The target is a DUF4251 domain-containing protein from Bacteroides pyogenes. Its site comprises a β-strand, the neighbouring loops and a glutamate on a helix.

Target sequence: MKAKRHLFIALFGFGIGIATLSGQNKKEKKELKKEAVTGVLESANYKINVDAALPMGGQYITLSTPYSLEVKNDSLFSYLPYYGRAYNIPYGGGKGLIFNALIENYRMDIHPKGNAAIRFSARSPEDYCNFNIKVFDNGSVTIDVTMQKRQAISFRGEIALDN

Starting minibinder, 67 residues: DDDDAEDNAPDVLSAWPYTLNDGTIAKIFRLKSPGFKYKVRYKKDGKYRIIMLKSLDDLDALLEELN

In silico complex, binder last:
């Protein structure tokens, strides 16, 4: 039996031929998704599909472009827009938060309830960025970005799971 | 939860326990990855904390800090 992490084995061996409406099956699917989310995060290989930006000032911006934040081990691939004030940019305005960089000081805390908090830093060509990412057990994500030369901005999205 | 299955994950080269001075048992993973080569997992305040590290020197510094 693969995965002996309690109920996680049911991830791949769920019974067939039973039409179930029970809350037990719903609870098992919820636990399987929680495990999948946690596993993706612990691998340090994940992509967040971003669908909203929340700049300071409370303006909710729905994003139709497929923006994303991707972590591949110690590499960050940021493809995020920026909305907000820039305080101390050398010249020419920025390209938002579109950059690739090495990740620094990567730390993750996992709550017993399944929520996770991830923190790390990365240096863009224009700024030193601190990322605070909250991942909920249903795969929903909030991303808080703080910077030295720009107002903070938040994003919302979902963690990509295989499939 | 007892996560011994994680010891055999495809990206893990080896895993071993490390006992901190306060008795906390951390688990240290050596990873295949060319980037983050070590992962440390330990329990703090009822939560699991996971720290990814790029080198043995960073691992040694972390373990000194935790003690």
């Amino acid at each position: 039996m693969k995965a002996k992490r309690h109920l996680f084995i049911a991830l791949f061996g769920f019974g067939i031929g039973i039409a179930t409406l029970s809350g037990q099956n719903k609870k098992e699917k919820k636990e399987l998704k929680k495990e999948a989310v946690t596993g993706v995060l612990e691998s340090a290989n994940y992509k967040i599909n971003v669908d909203a930006a929340l700049p300071m000032g409370g303006q909710y911006i729905t994003l139709s472009t497929p923006y994303s934040l991707e972590v591949k081990n110690d590499s960050l691939f940021s493809y995020l827009p920026y909305y907000g004030r820039a305080y101390n940019i050398p010249y020419g305005g920025g390209k938002g938060l579109i950059f690739n960089a090495l990740i620094e000081n990567y730390r993750m805390d996992i709550h017993p309830k399944g929520n996770a908090a991830i923190r790390f830093s990365a240096r863009s060509p224009e700024d030193y960025c601190n990322f605070n990412i909250k991942v909920f057990d249903n795969g929903s994500v909030t991303i808080d970005v703080t910077m030295q030369k720009r107002q903070a901005i938040s994003f919302r999205g979902e963690i990509a799971l295989d499939n | 939860d007892d996560d011994d299955a994680e010891d055999n994950a495809p990206d893990v080269l080896s895993a071993w326990p490390y006992t901190l001075n306060d008795g906390t048992i951390a688990k240290i993973f050596r990873l295949k990855s060319p980037g983050f080569k070590y992962k440390v997992r330990y329990k703090k305040d009822g939560k699991y904390r996971i720290i990814m590290l790029k080198s043995l020197d960073d691992l040694d510094a972390l373990l000194e800090e935790l003690n």

All structures and binding outcomes described here are computed rather than measured. Each mutant is compared with the reference, the best design so far, and edits always refer to the binder.

At the start, the binder's fourth strand pairs with the target strand through backbone hydrogen bonds from Tyr48, Ile50 and Met52 to target Ile110, Met108 and Tyr106, respectively. Binder Phe36 and Lys54 reach the target loops.

The p.Phe36Met+p.Arg49Ile mutant ranks far lower than the reference. Binder loop residue Phe36 originally rests against target Asn73, Asp74, Ile103 and Tyr106, while Arg49, on the pairing strand, forms a salt bridge with target Asp109. With both ring and charge removed, no reliable binding pose emerges.

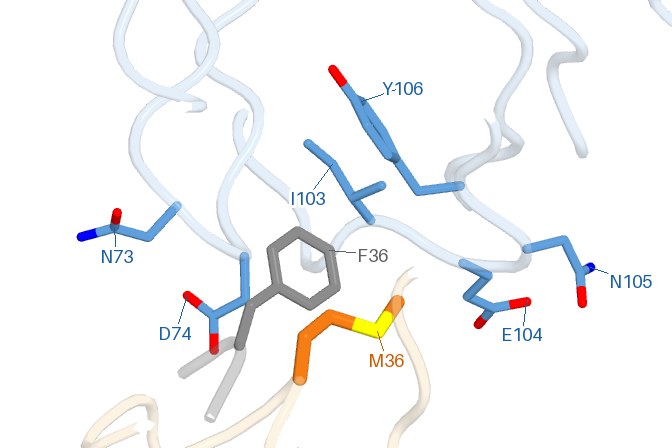
Binder p.Phe36Met near target Asn73, Asp74, Ile103 and Tyr106, with the old side chain gray, the new one orange and target residues blue. Each close-up shows one of several predicted models, with close polar atoms joined by dashes; the text follows the consensus of the predictions, so the two can differ.

The pair p.Phe36Ser+p.Ile51Gln is predicted to be severely damaging. Serine is too small to cover the surface under the phenyl ring, whereas binder Ile51 only grazes target Tyr106 and Arg107. The ring is the likelier loss, although the edits are not separated and the mutant's placement is uncertain.

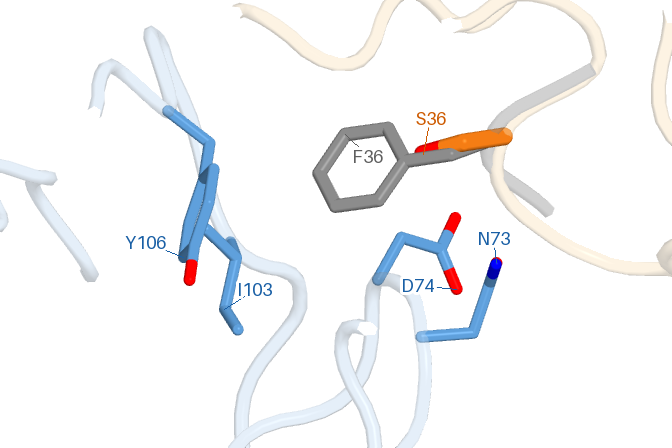
Binder p.Phe36Ser, overlaid on the reference pose, with target Asn73, Asp74, Ile103 and Tyr106.

With p.Tyr18Asp+p.Lys47Ile, the rank is essentially unchanged, and the reference stays. Binder position 18, on the first strand, makes no lasting target contact in either form. Ile47 keeps the lysine's contact with target His111 and adds Asp109, while binder Tyr48 settles against target Ile110, without net benefit.

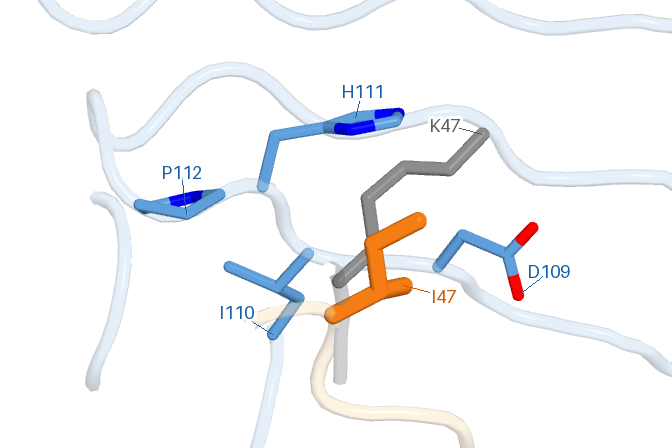
Binder p.Lys47Ile beside target Asp109, Ile110, His111 and Pro112.

The p.Glu6Trp+p.Phe36Ser mutant is inferior by the score. Replacing Glu6 in the binder's first helix removes a negative charge near target Glu42, but any relief apparently fails to offset the missing ring, and the complex cannot be modelled with confidence.

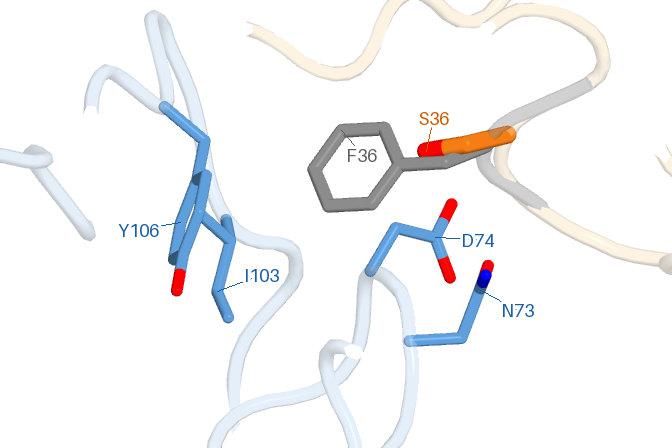
Binder p.Phe36Ser, superimposed on the reference pose, among target Asn73, Asp74, Ile103 and Tyr106.

On its own, p.Lys54Ile is predicted to be damaging. The loop lysine forms a salt bridge with target Asp74 and a hydrogen bond to the backbone of target Ile103. An isoleucine side chain can supply neither, which probably explains why no dependable pose remains.

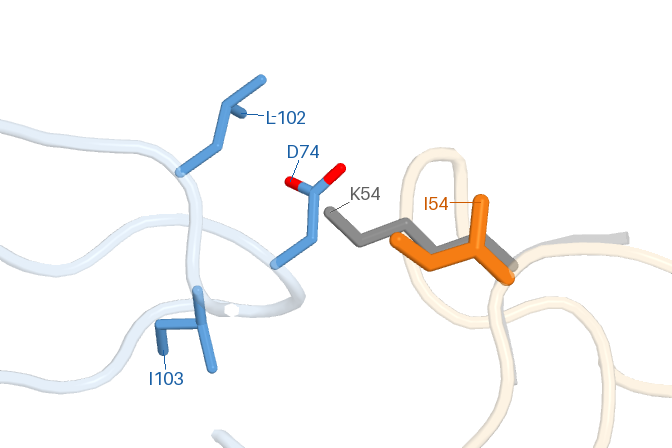
Binder p.Lys54Ile with target Asp74, Leu102 and Ile103.

The p.Gly35Ser mutant ranks lower. The loop glycine only brushes target Asn73 and Asp74; serine presses against Asp74, and the binder shifts. There may be little room for a side chain here, or the loop may need glycine's backbone freedom.

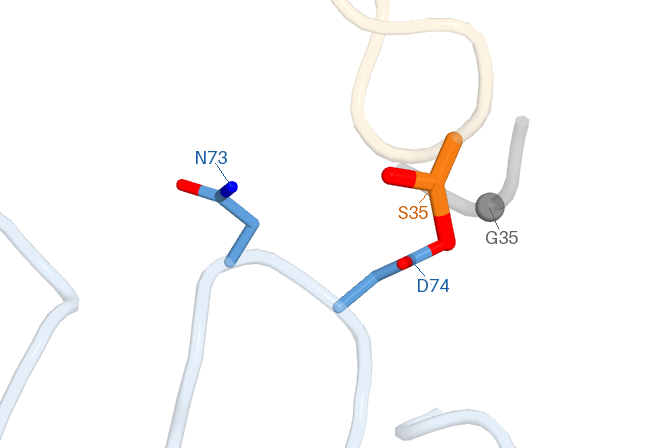
Binder p.Gly35Ser beside target Asn73 and Asp74.

By the score, p.Phe36Leu+p.Arg49Lys is far inferior. These edits preserve hydrophobicity against the target loops and positive charge near target Asp109, yet the binder is no longer placed reliably. This suggests that a flat aromatic shape matters at position 36, though the lysine may contribute.

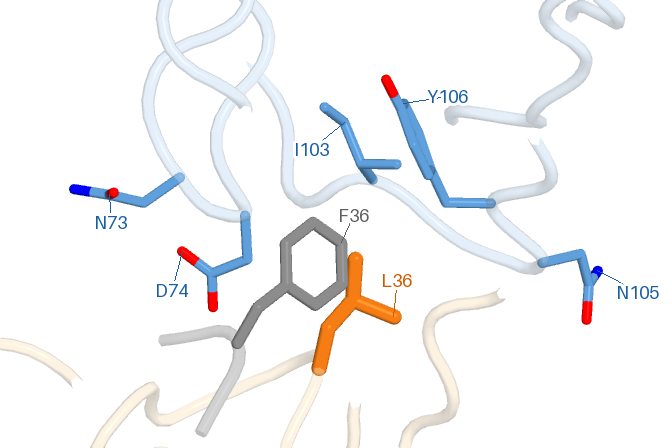
Binder p.Phe36Leu among target Asn73, Asp74, Ile103 and Tyr106.

Combining p.Asp1Gln+p.Phe36Gln is predicted to be highly damaging, and leaves the pose unresolved. The binder's terminal Asp1 hardly reaches target Phe8, so the more plausible cause is a flexible, polar glutamine replacing the ring against target Ile103 and Tyr106.

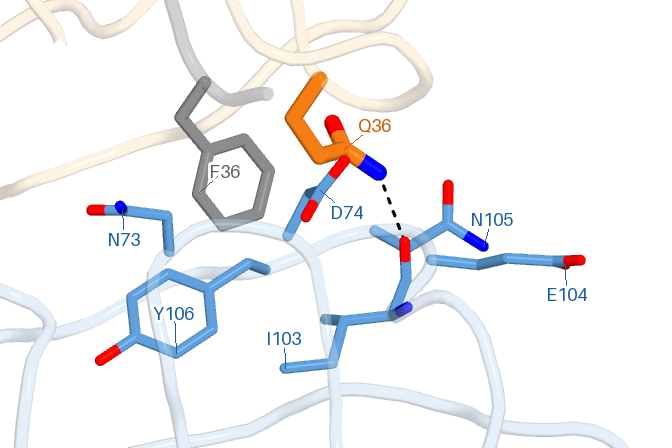
Binder p.Phe36Gln with target Asn73, Asp74, Ile103 and Tyr106.

The p.Gly46Ser+p.Arg49Glu mutant is predicted to be tolerated, ranking about level, and is not carried forward. Binder loop position 46 stays in marginal contact with target Pro112. Glu49 turns the salt bridge with target Asp109 into a like-charge encounter, but ends the arginine's like-charge proximity to target Arg107 and Arg119. These effects may cancel as the pose shifts and binder Lys47 meets target Asp109.

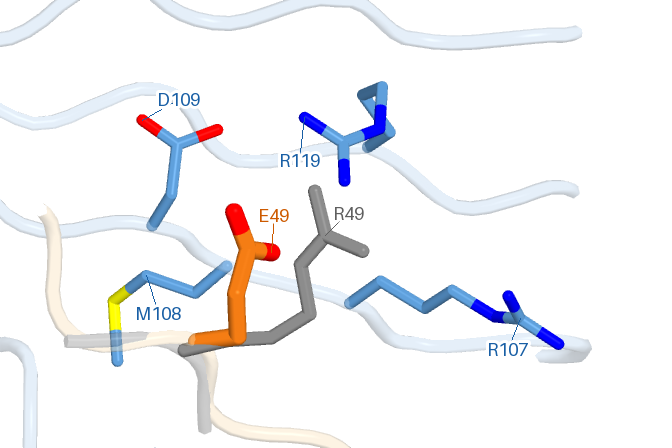
Binder p.Arg49Glu near target Arg107, Asp109 and Arg119.

For p.Lys39His+p.Met52Val, the rank is lower and the pose uncertain. Binder Lys39, on the third strand, scarcely contacts target Glu42, whereas Met52 both pairs with and lies against target Tyr106. A short, branched valine may not reproduce methionine's reach.

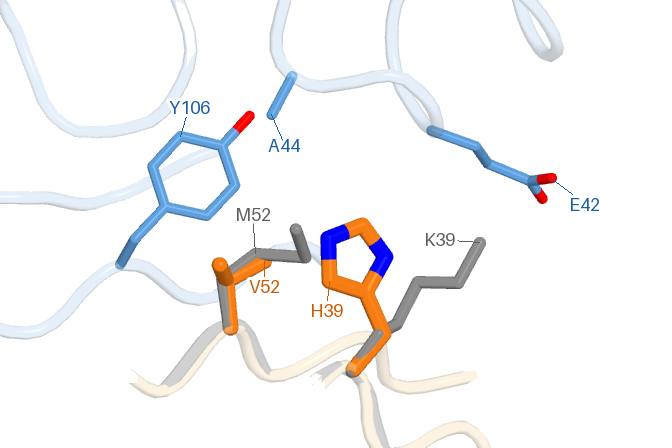
Binder p.Lys39His+p.Met52Val, overlaid on the reference pose, with target Glu42, Ala44 and Tyr106.

The p.Lys47Thr+p.Met52Val mutant is far inferior by the score. It shortens side chains at both ends of the pairing strand, which previously met target His111 and Tyr106. No trustworthy pose is found, perhaps because both ends lose support.

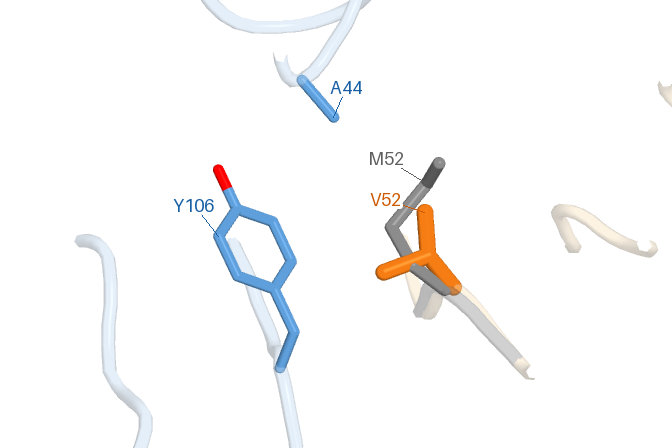
Binder p.Met52Val, superimposed on the reference pose, beside target Ala44 and Tyr106.

Together, p.Glu6Gln+p.Met52Val rank far lower. Glutamine removes the like charge near target Glu42, yet the binder has no convincing placement. Valine at position 52 is shared with the two preceding mutants, which implicates lost packing against target Tyr106 without isolating it.

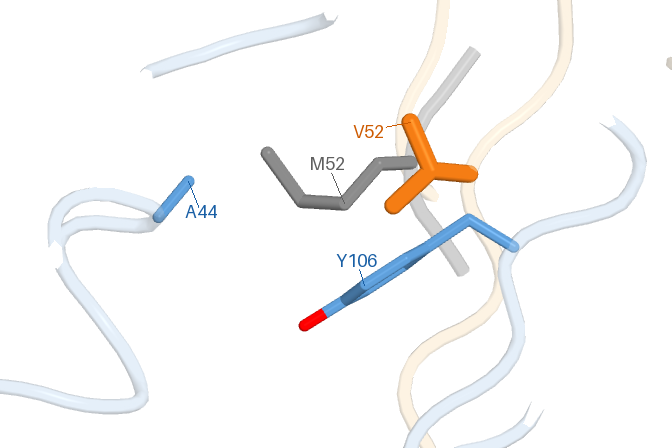
Binder p.Met52Val near target Ala44 and Tyr106.

The pair p.Lys47Ile+p.Tyr48Lys is predicted to be advantageous, and this mutant becomes the reference. Binder Lys48 retains the backbone hydrogen bond with target Ile110 and adds a salt bridge to target Glu42, while Ile47 contacts target Asp109 as well as His111. Since Ile47 brought no gain alongside p.Tyr18Asp, the new charge pair is the likelier cause, although the edits may cooperate.

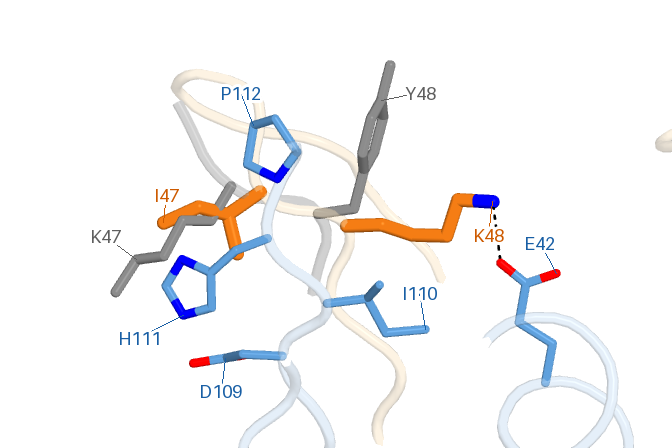
Binder p.Lys47Ile+p.Tyr48Lys with target Glu42, Asp109, Ile110 and His111.

Against this reference, p.Ile50Gly ranks far lower. Binder Ile50, midway along the pairing strand, nestles against target Glu42 and Met108. Glycine keeps only the backbone bond to Met108, and a new hydrogen bond from binder Arg41 to the target Glu42 backbone does not compensate. Lost packing and a more flexible strand are both plausible causes.

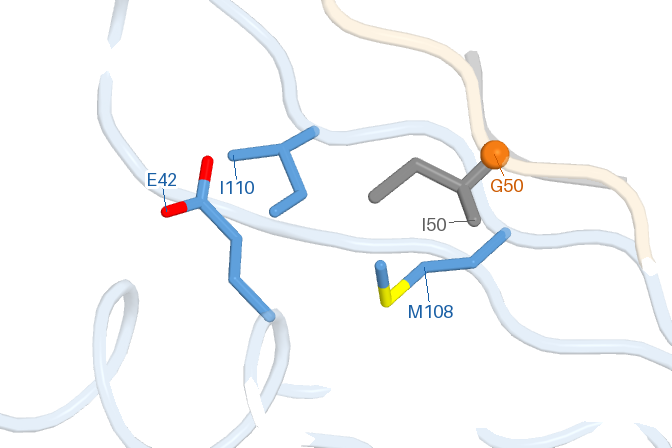
Binder p.Ile50Gly among target Glu42, Met108 and Ile110.

The single edit p.Arg49His is superior by the score and joins the reference. Arginine's packing and salt bridge with target Asp109 give way to a hydrogen bond with the same residue. A compact, mostly neutral histidine may suit this surface of mixed charge, though the contacts alone do not explain the gain.

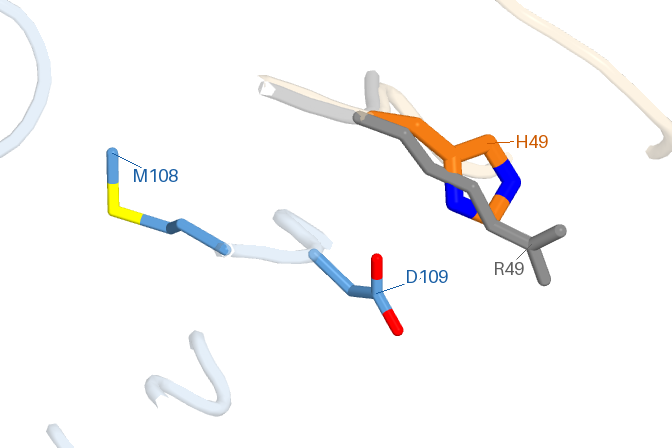
Binder p.Arg49His beside target Met108 and Asp109.

With p.Lys54His+p.Leu62Val, the design ranks higher, and both edits are kept. Binder His54 replaces the salt bridge to target Asp74 with a hydrogen bond, preserves the bond to the target Ile103 backbone, and lies against target Leu102 as well as Asp74. Its ring appears to add packing while offering the polar groups isoleucine lacks. Position 62, in the binder's second helix, only skims target Arg107 before and after, so its share is unclear.

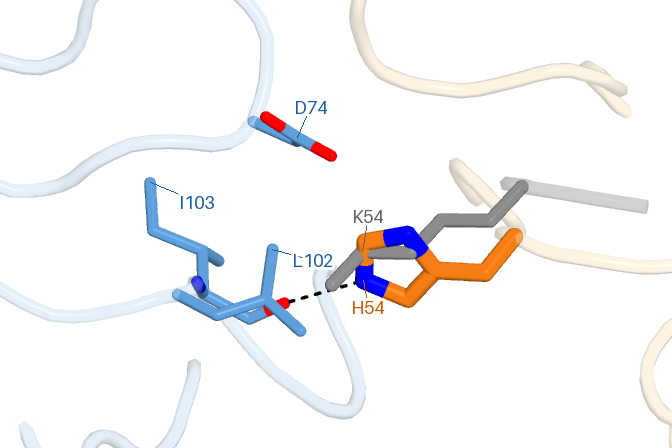
Binder p.Lys54His with target Asp74, Leu102 and Ile103.

The p.Asp11Asn edit is predicted to be tolerated, with no appreciable change in rank, and is not retained. Neither side chain at this loop position makes persistent contact with the target.

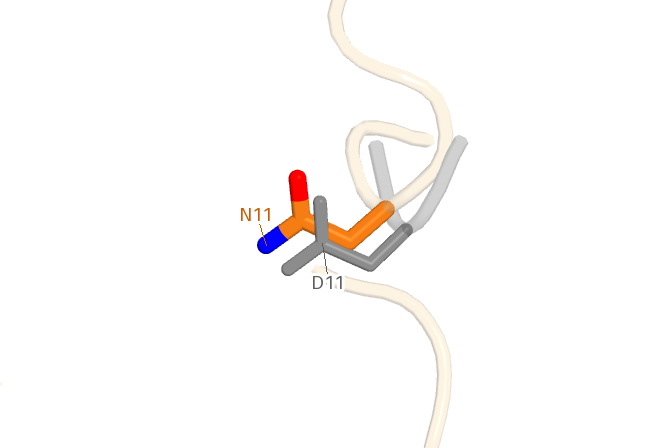
Binder p.Asp11Asn, with no target residue close enough to be drawn.

The best design overall carries p.Lys47Ile+p.Tyr48Lys+p.Arg49His+p.Lys54His+p.Leu62Val and ranks far higher than the start. Its interface is confidently predicted and also engages target Arg107, through packing by binder Ile51 and a salt bridge from binder Glu65.

Final sequence: DDDDAEDNAPDVLSAWPYTLNDGTIAKIFRLKSPGFKYKVRYKKDGIKHIIMLHSLDDLDAVLEELN

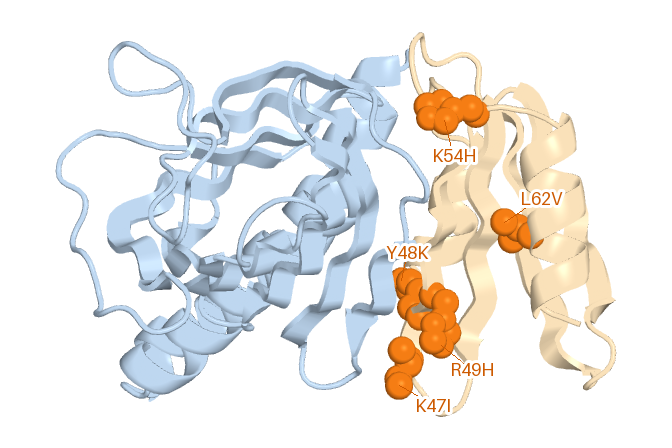
The whole final complex, with the target pale blue, the binder pale orange and side chains that differ from the start as orange spheres.

The predictions favor a binder strand paired with target Tyr106 to Ile110 and supported by substantial hydrophobic side chains: Ile50 against target Met108 and Met52 against target Tyr106, with Ile47 accommodated beside target His111. They also favor an aromatic Phe36 against the target loops. Each acidic target residue at the site is best met by a polar partner, with binder Lys48 for Glu42, His49 for Asp109 and His54 for Asp74. They disfavor glycine at binder position 50, serine in place of Gly35 and a nonpolar isoleucine at 54. On the evidence of paired edits, replacing Phe36 or shortening Met52 to valine is also best avoided.